A nanobody against a putative PilZ protein

The target is the putative type IV pilus assembly protein PilZ from Desulfobacterales.

Target sequence: MRPDERRKYPRIKTDNLMSYACTDDTGQELNQGIGTALDISQGGLLLESHSPIEAKKILLTFIDPDNEFFEINGEIAYCKEIKTGMFQTGIRFSENNKNIRKAIVSIVKTYNVQKQSEK

Starting nanobody, numbered sequentially along the chain: QVQLQESGGGLVQAGGSLRLSCAASGRTSSINYVGWFRQAPGKEREFVAAILWKGGGSYDADSVKGRFAISRDNAKNTVYLQMNSLKPEDTAVYYCAAQDLQRTPTKKKANIYWGQGTQVTVSS

Here is the predicted structure of the unmutated complex.
């Protein structure tokens, strides 16, 4: 089996607002901010923000349209400045479990609501 | 409970400026962030900008980046949206929203509270 034939999680392009808190490898909080999730899959998420995220671990939080609260723990895979003052950060989820699946459903629900109002 | 009151909307010519205010009252101590959203007729409500209530972090949508700036005044429990270089496409009802997040070792609870909206109309 070729290496790039590994199972890939589906990505869902969304405009979900998230708050985040970053920690170093000792668990000390480094910074916090707000960004938006551009893509999400069962294995990870792409976060857009106005500041670089220079940390190893990140806690993402958001609320879906039904007021259900979600927390997602992840590890930062990369952070890239795509243009002046705009950063995209690849985040791998620390675990692949029921909580992550619920978060994905919530983010897809938010996207579908946005898409339906365009009619 | 958190109550939000928007003000500062109105009619302005293209290229002009407005500053919206969102005054928060009630139980504001557990607010996580305050954001601005807008809805034009026949369109879905879209995100404009948000700012952390207690921290300096903020984020704004691509469609308004460089033209709008969100800020806060903690002493007045008020968040502002400075809107510059306004375009007819910015015409909408603008809503502020506060995400209330209560996180303790034994309790995690979140709510979103909405204002009633303020109309912004940009004429060409």
């Amino acid at each position: 089996m070729r290496p790039d034939e590994r199972r890939k999680y589906p990505r869902i392009k969304t405009d979900n607002l998230m708050s985040y808190a970053c920690t170093d490898d000792t668990g000390q909080e480094l910074n916090q901010g707000i960004g938006t999730a551009l893509d999400i899959s069962q294995g990870g998420l792409l976060l857009e923000s106005h500041s670089p995220i220079e940390a190893k671990k990140i806690l993402l939080t958001f609320i879906d349209p039904d007021n259900e609260f979600f927390e997602i723990n992840g590890e930062i895979a990369y952070c890239k400045e795509i243009k002046t003052g705009m950063f995209q950060t690849g985040i791998r989820f620390s675990e692949n479990n029921k909580n992550i699946r619920k978060a994905i459903v919530s983010i897809v629900k938010t996207y579908n609501v946005q898409k339906q109002s365009e009619k | 409970q958190v109550q939000l009151q928007e003000s500062g909307g109105g009619l302005v010519q293209a290229g002009g400026s407005l500053r919206l205010s969102c005054a928060a009252s009630g139980r504001t101590s557990s607010i996580n962030y305050v954001g601005w959203f807008r809805q034009a007729p026949g369109k879905e409500r879209e995100f404009v900008a948000a700012i952390l209530w207690k921290g300096g972090g903020s984020y704004d949508a691509d469609s308004v980046k460089g033209r709008f700036a969100i800020s806060r005044d903690n002493a007045k429990n008020t968040v502002y949206l400075q809107m510059n270089s306004l375009k007819p496409e910015d015409t909408a009802v603008y809503y502020c929203a506060a995400q209330d997040l209560q996180r303790t070792p034994t309790k995690k609870k979140a709510n979103i509270y909405w204002g009633q909206g303020t109309q912004v109309t940009v004429s060409s």

All structures and effects on binding described here are computed predictions, not measurements.

Step 1. The starting nanobody, which serves as the first template, is changed by N32Q in CDR1, where the asparagine forms a hydrogen bond with target S19. What follows for predicted binding is severe impairment. The variant cannot be placed reliably on the target, and the change is dropped. Glutamine carries the same amide one methylene further out, which suggests that reach matters here as well as chemistry.

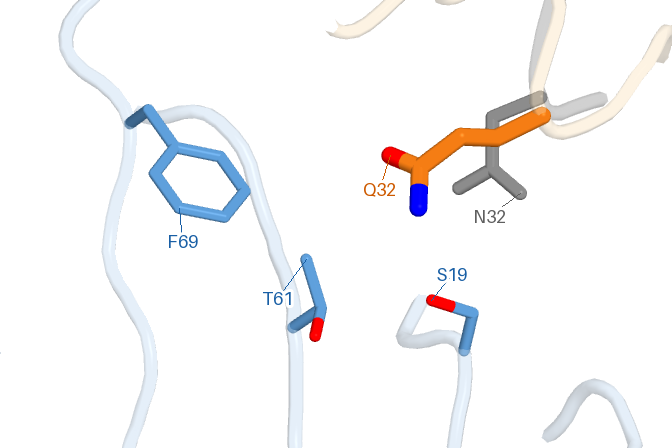
N32Q is shown with target S19, T61 and F69, the old side chain in gray, the new one in orange and the target residues in blue. These views use one predicted model apiece and draw its polar contacts as dashes; the text follows the consensus of the predictions, so the two can differ.

Step 2. A50M lengthens a CDR2 side chain that rests against target L17. The computed verdict on binding is strongly unfavorable. No dependable arrangement of the complex emerges, and the template keeps A50. A likely explanation is that the site has room for a methyl group but not for methionine, however well that residue suits a nonpolar neighbor.

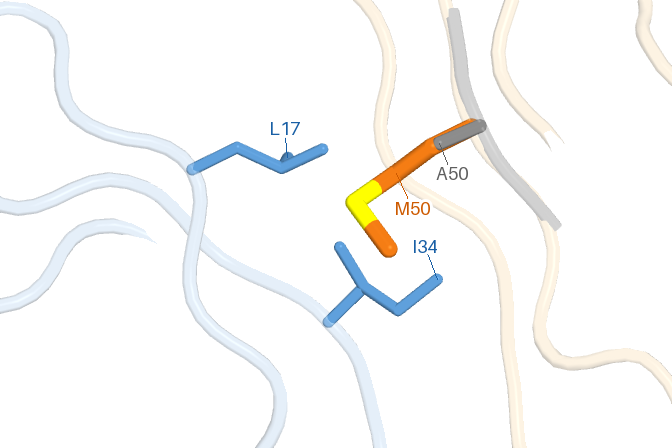
A50M is shown with target L17 and I34, the variant superimposed on the template's pose.

Step 3. R103F replaces a CDR3 arginine that forms a salt bridge with target E71. Adding it should make binding little different. The binder shifts, and F103 lies against target A21, T23, E29 and L59. Binder N32 trades its hydrogen bond to target S19 for one to the backbone of target G33, while binder Y59 loses its bond to target E48. New packing may roughly repay the lost polar interactions. The template keeps R103.

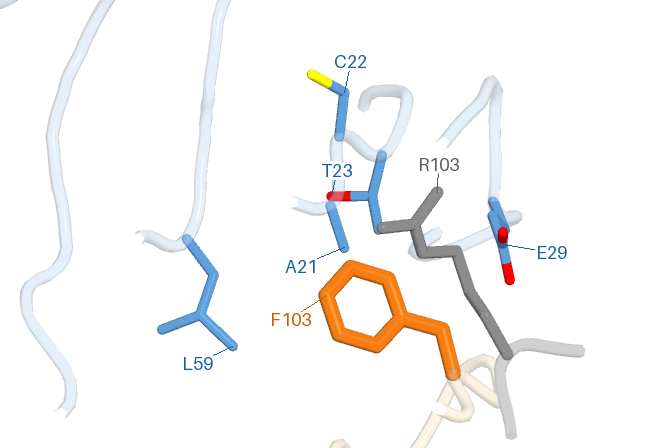
R103F is shown with target A21, C22, T23, E29 and L59, the template superimposed on the variant's pose.

Step 4. N32S shortens the residue bonded to target S19, while S58A removes a hydroxyl from a CDR2 residue that only grazes target I34 and H50. Probably, the pair leaves the nanobody binding less tightly. S32 makes no lasting target contact, A58 remains peripheral, and binder D60 stops packing against target H50. Serine may be too short to stand in for asparagine, although a cost from S58A cannot be excluded. Neither change is kept.

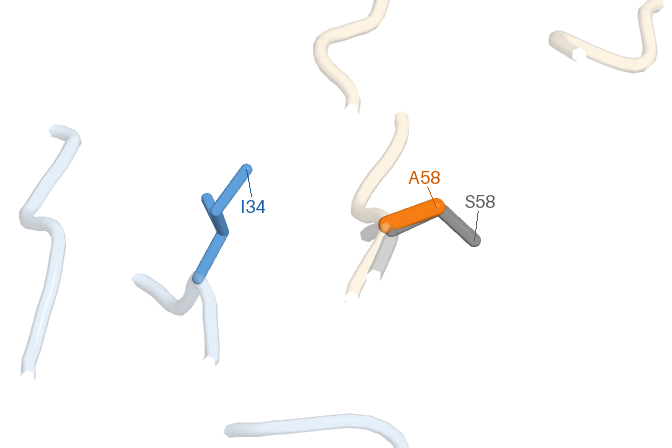
S58A is shown beside target I34.

Step 5. A110M enlarges a CDR3 residue that sits against target I63 and F69. With this change, affinity is expected to decrease. Methionine finds only the same partners, while binder D60 loses its packing against target H50 and binder K65 its hydrogen bond to the backbone of target G85. The added bulk may tilt the nanobody enough to loosen these framework contacts. A110 stays.

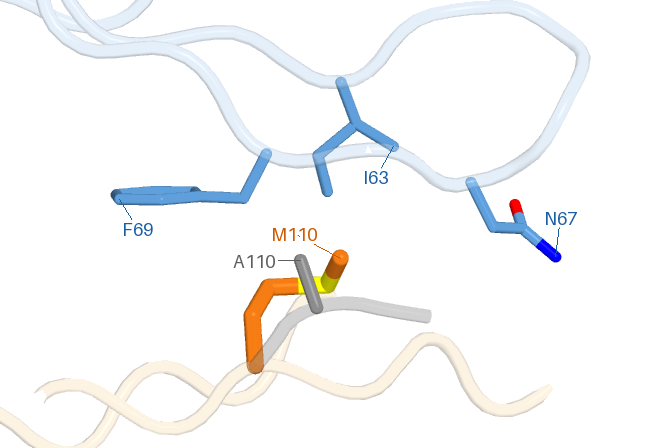
A110M is shown with target I63, N67 and F69.

Step 6. K108R and N111S are made together in CDR3. The lysine lies against target F69 and forms a salt bridge with target E71, while the asparagine just brushes target I63. The variant is predicted to engage the target more strongly than the template does. R108 keeps the salt bridge, and S111 remains marginal. Binder Y33 gains contact with target S19 and binder R103 a hydrogen bond to target T61, although the framework contacts lost in step 5 lapse here too. Arginine's broad guanidinium group may pair better with the carboxylate, but the effects of the two changes cannot be separated. Both enter the template.

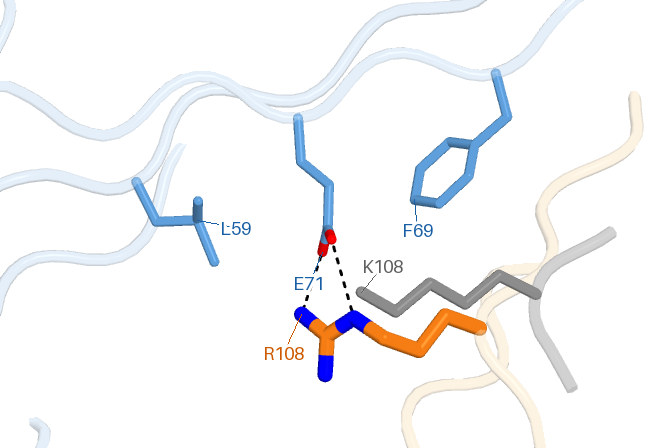
K108R is shown with target L59, F69 and E71.

Step 7. The binder is changed by R108N, which puts a neutral amide in place of the arginine paired with target E71. The predicted consequence for binding is impairment. N108 touches target F69 and forms a hydrogen bond with E71, but its salt bridge is gone, as is the bond from binder R103 to target T61. A short, neutral donor seems a poor substitute for a long cation beside this glutamate. R108 is retained.

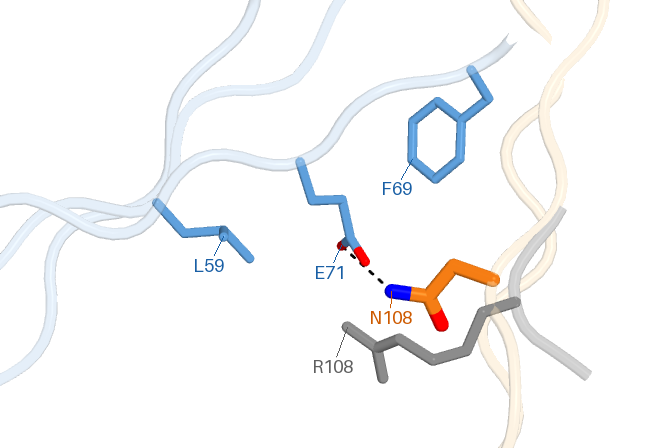
R108N is shown with target L59, F69 and E71.

Step 8. Q99F and D100W bring aromatic rings into CDR3. The glutamine lightly touches target S19, T61 and I63, and the aspartate has no persistent partner on the target. For this pair, the modelled verdict on binding is favorable. F99 packs against target T61 and I63, and binder R108 now meets target F69, though binder Y59 loses a hydrogen bond to target T36. The phenyl ring plausibly covers nonpolar surface better than the amide did. W100 makes no lasting target contact, but it could act through loop shape or the removal of a negative charge. Both changes are carried forward.

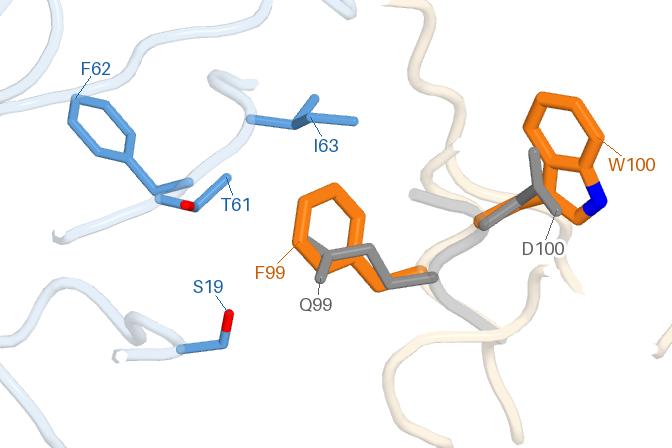
Q99F and D100W are shown with target S19, T61, F62 and I63.

Step 9. L52I alters the CDR2 leucine lying along target Q32, G33 and I34, while F99N removes the ring resting on target T61 and I63. Adding both should leave binding about the same. I52 keeps the leucine's partners, and N99 retains target I63. Binder G57 gains a backbone-to-backbone hydrogen bond with target Q32, binder Y59 regains its bond to target T36, and binder R103 reaches target F69. These gains may offset the loss of the ring, or each change may be nearly neutral. The template is unchanged.

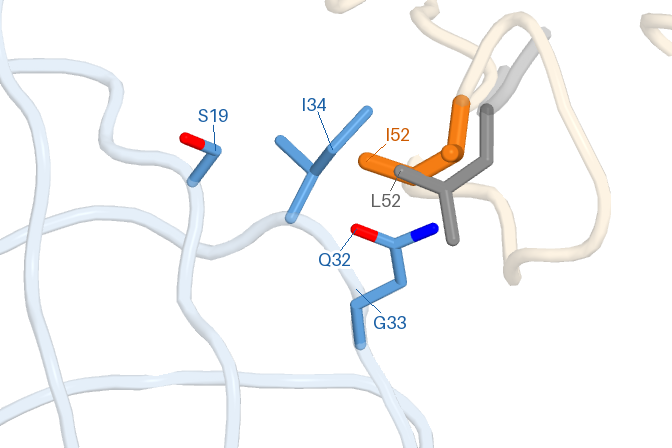
L52I is shown with target S19, Q32, G33 and I34.

Step 10. Y59T shrinks a CDR2 tyrosine that spans target I34, G35, T36, S49 and H50 and forms a hydrogen bond with target E48. In the prediction, it leaves the nanobody binding far less tightly. T59 reaches only target I34, and binder A50 loses contact with that residue. Threonine has a hydroxyl too, but apparently lacks both the flat face that covers this surface and the length to reach the glutamate. Y59 stays.

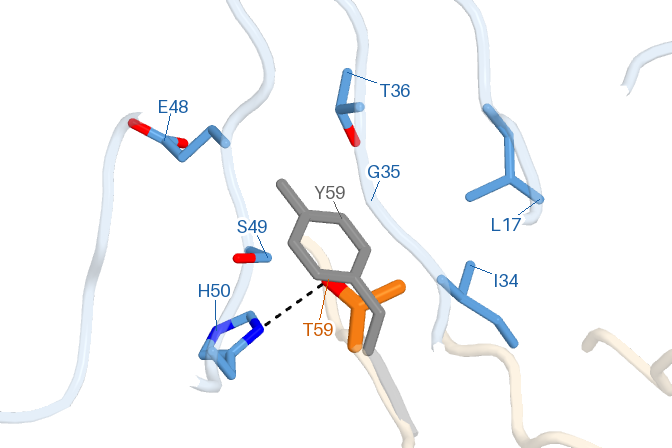
Y59T is shown with target L17, I34, G35, T36, E48, S49 and H50.

Step 11. L52W puts an indole where leucine meets target Q32, G33 and I34. In this event, predicted affinity decreases sharply. W52 keeps those partners and adds target S19, and the backbone of binder I112 gains a hydrogen bond to target N67, so the contacts do not explain the result. The large ring may simply fit awkwardly against the target strand. The template keeps L52.

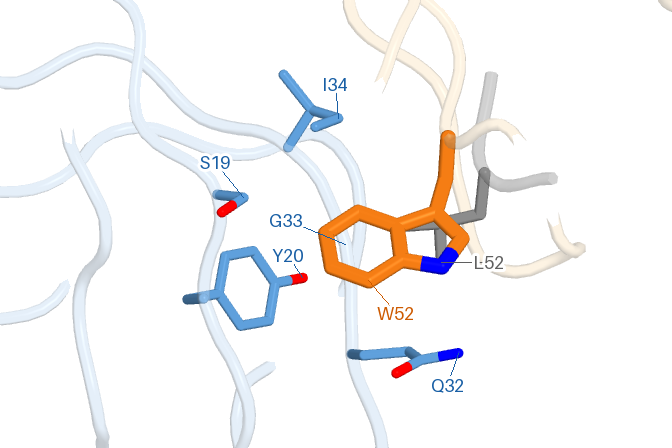
L52W is shown with target S19, Y20, Q32, G33 and I34.

Step 12. Y33F removes the hydroxyl from a CDR1 ring that lies against target L17, S19 and I34. This variant is expected to engage the target more strongly than the template does. F33 has the same partners, while binder F37 now touches target L17, binder L101 reaches target I63, and binder K65 bonds to the backbone of target T84. A close approach of like charges, binder D62 and target E48, also disappears. The hydroxyl had no hydrogen bond to the target and was perhaps costly to bury in a largely nonpolar patch. Y33F joins the template.

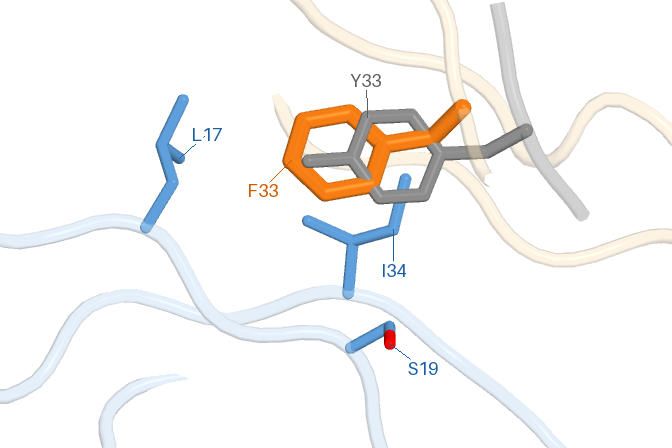
Y33F is shown with target L17, S19 and I34.

Step 13. The binder is changed by L52F, at the contact with target Q32, G33 and I34, and by A110T, where alanine now rests on target E68 and F69. What follows for modelled binding is a large impairment. The position of the nanobody becomes too uncertain for contacts to be assigned. Either change could crowd the interface, since larger residues fare poorly at these positions in steps 5 and 11. Both are discarded.

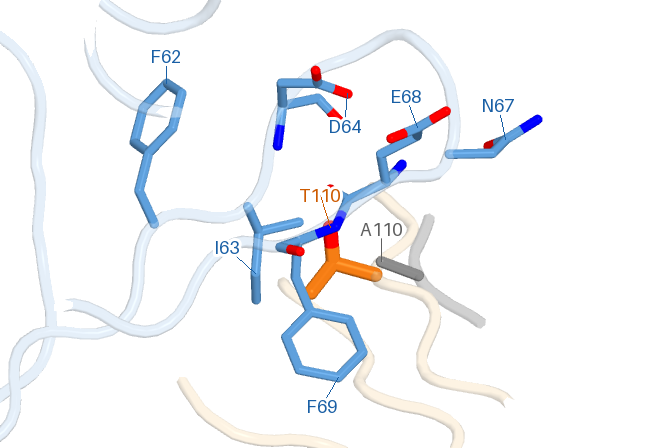
A110T is shown with target I63, N67, E68 and F69, the variant superimposed on the template's pose.

Step 14. N32D is combined with L52F. The asparagine bonds to target S19 and now also touches target I63, while the leucine lies along target Q32 to I34. Here the predicted verdict on binding is strongly unfavorable. No trustworthy bound arrangement is found. Aspartate removes a hydrogen bond donor and puts a charge beside a nonpolar residue, but L52F, shared with step 13, could account for the loss alone. The template stands.

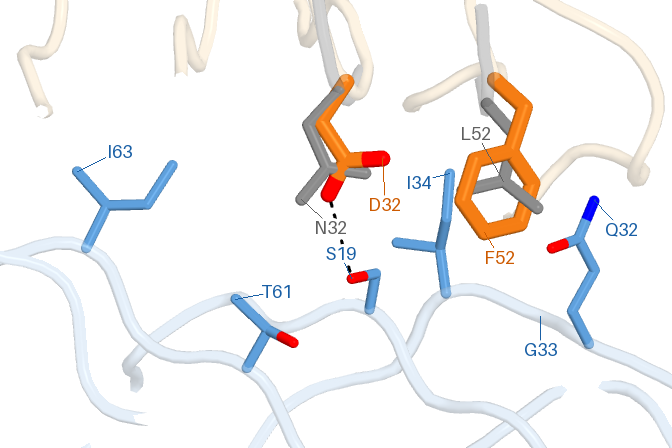
L52F and N32D are shown with target S19, Q32, G33, I34, T61 and I63.

Step 15. F99L substitutes a branched aliphatic side chain for the ring that rests on target I63. Adding it should make binding much weaker. L99 still touches that residue, and binder R103 gains a hydrogen bond to target T61. However, binder Y59, K65 and L101 lose their contacts with target L17, T84 and I63, respectively. Shape at position 99 may influence how the whole nanobody sits. A strict need for a ring does not follow, because asparagine is tolerated alongside L52I on the earlier template of step 9. F99 is retained.

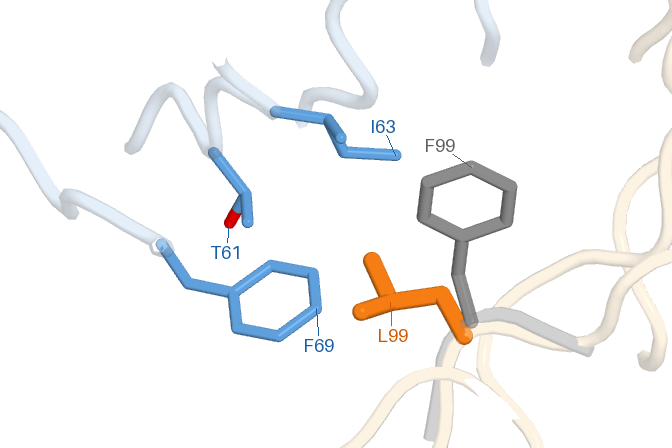
F99L is shown with target T61, I63 and F69, the template superimposed on the variant's pose.

The best design is the template reached in step 12. It carries Y33F, Q99F, D100W, K108R and N111S, has a confidently modelled interface, and is predicted to bind far better than the starting nanobody.

Final sequence: QVQLQESGGGLVQAGGSLRLSCAASGRTSSINFVGWFRQAPGKEREFVAAILWKGGGSYDADSVKGRFAISRDNAKNTVYLQMNSLKPEDTAVYYCAAFWLQRTPTKRKASIYWGQGTQVTVSS

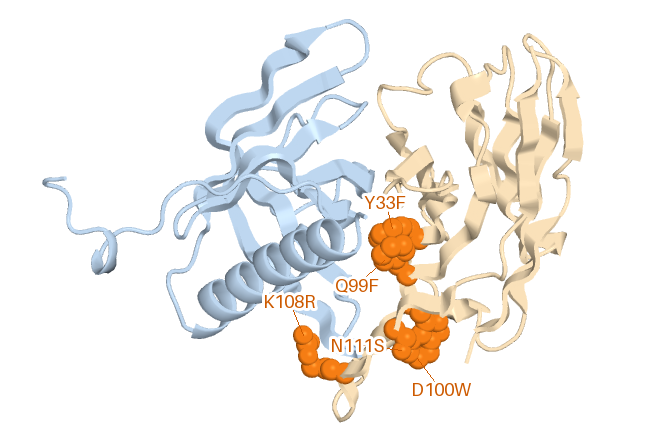
The whole final complex is shown with the target in pale blue, the binder in pale orange and the side chains that differ from the start as orange spheres.

The predictions favor a binder that covers the target's nonpolar strand surfaces with closely fitted side chains. Around target L17 and I34, this means phenylalanine at binder position 33, a small residue at 50 and one of leucine's size at 52, supported by framework F37 and F47. Tyrosine at binder position 59 extends the cover to target H50 and bonds to target E48, while asparagine at 32 suits target S19.

Around target I63 and F69, the favored binder presents F99, L101, a small A110 and I112. Target E71 is best met by a long cation at binder position 108, whereas the charge at 103 can be traded for packing. W100 and S111 belong to the best design, but their separate value is unknown.

The predictions argue against added bulk at binder positions 50, 52 and 110, a longer side chain at 32, a short one at 59, leucine at 99 and a short neutral residue at 108. Fit appears to count for more on this target than added contact or hydrophobicity alone.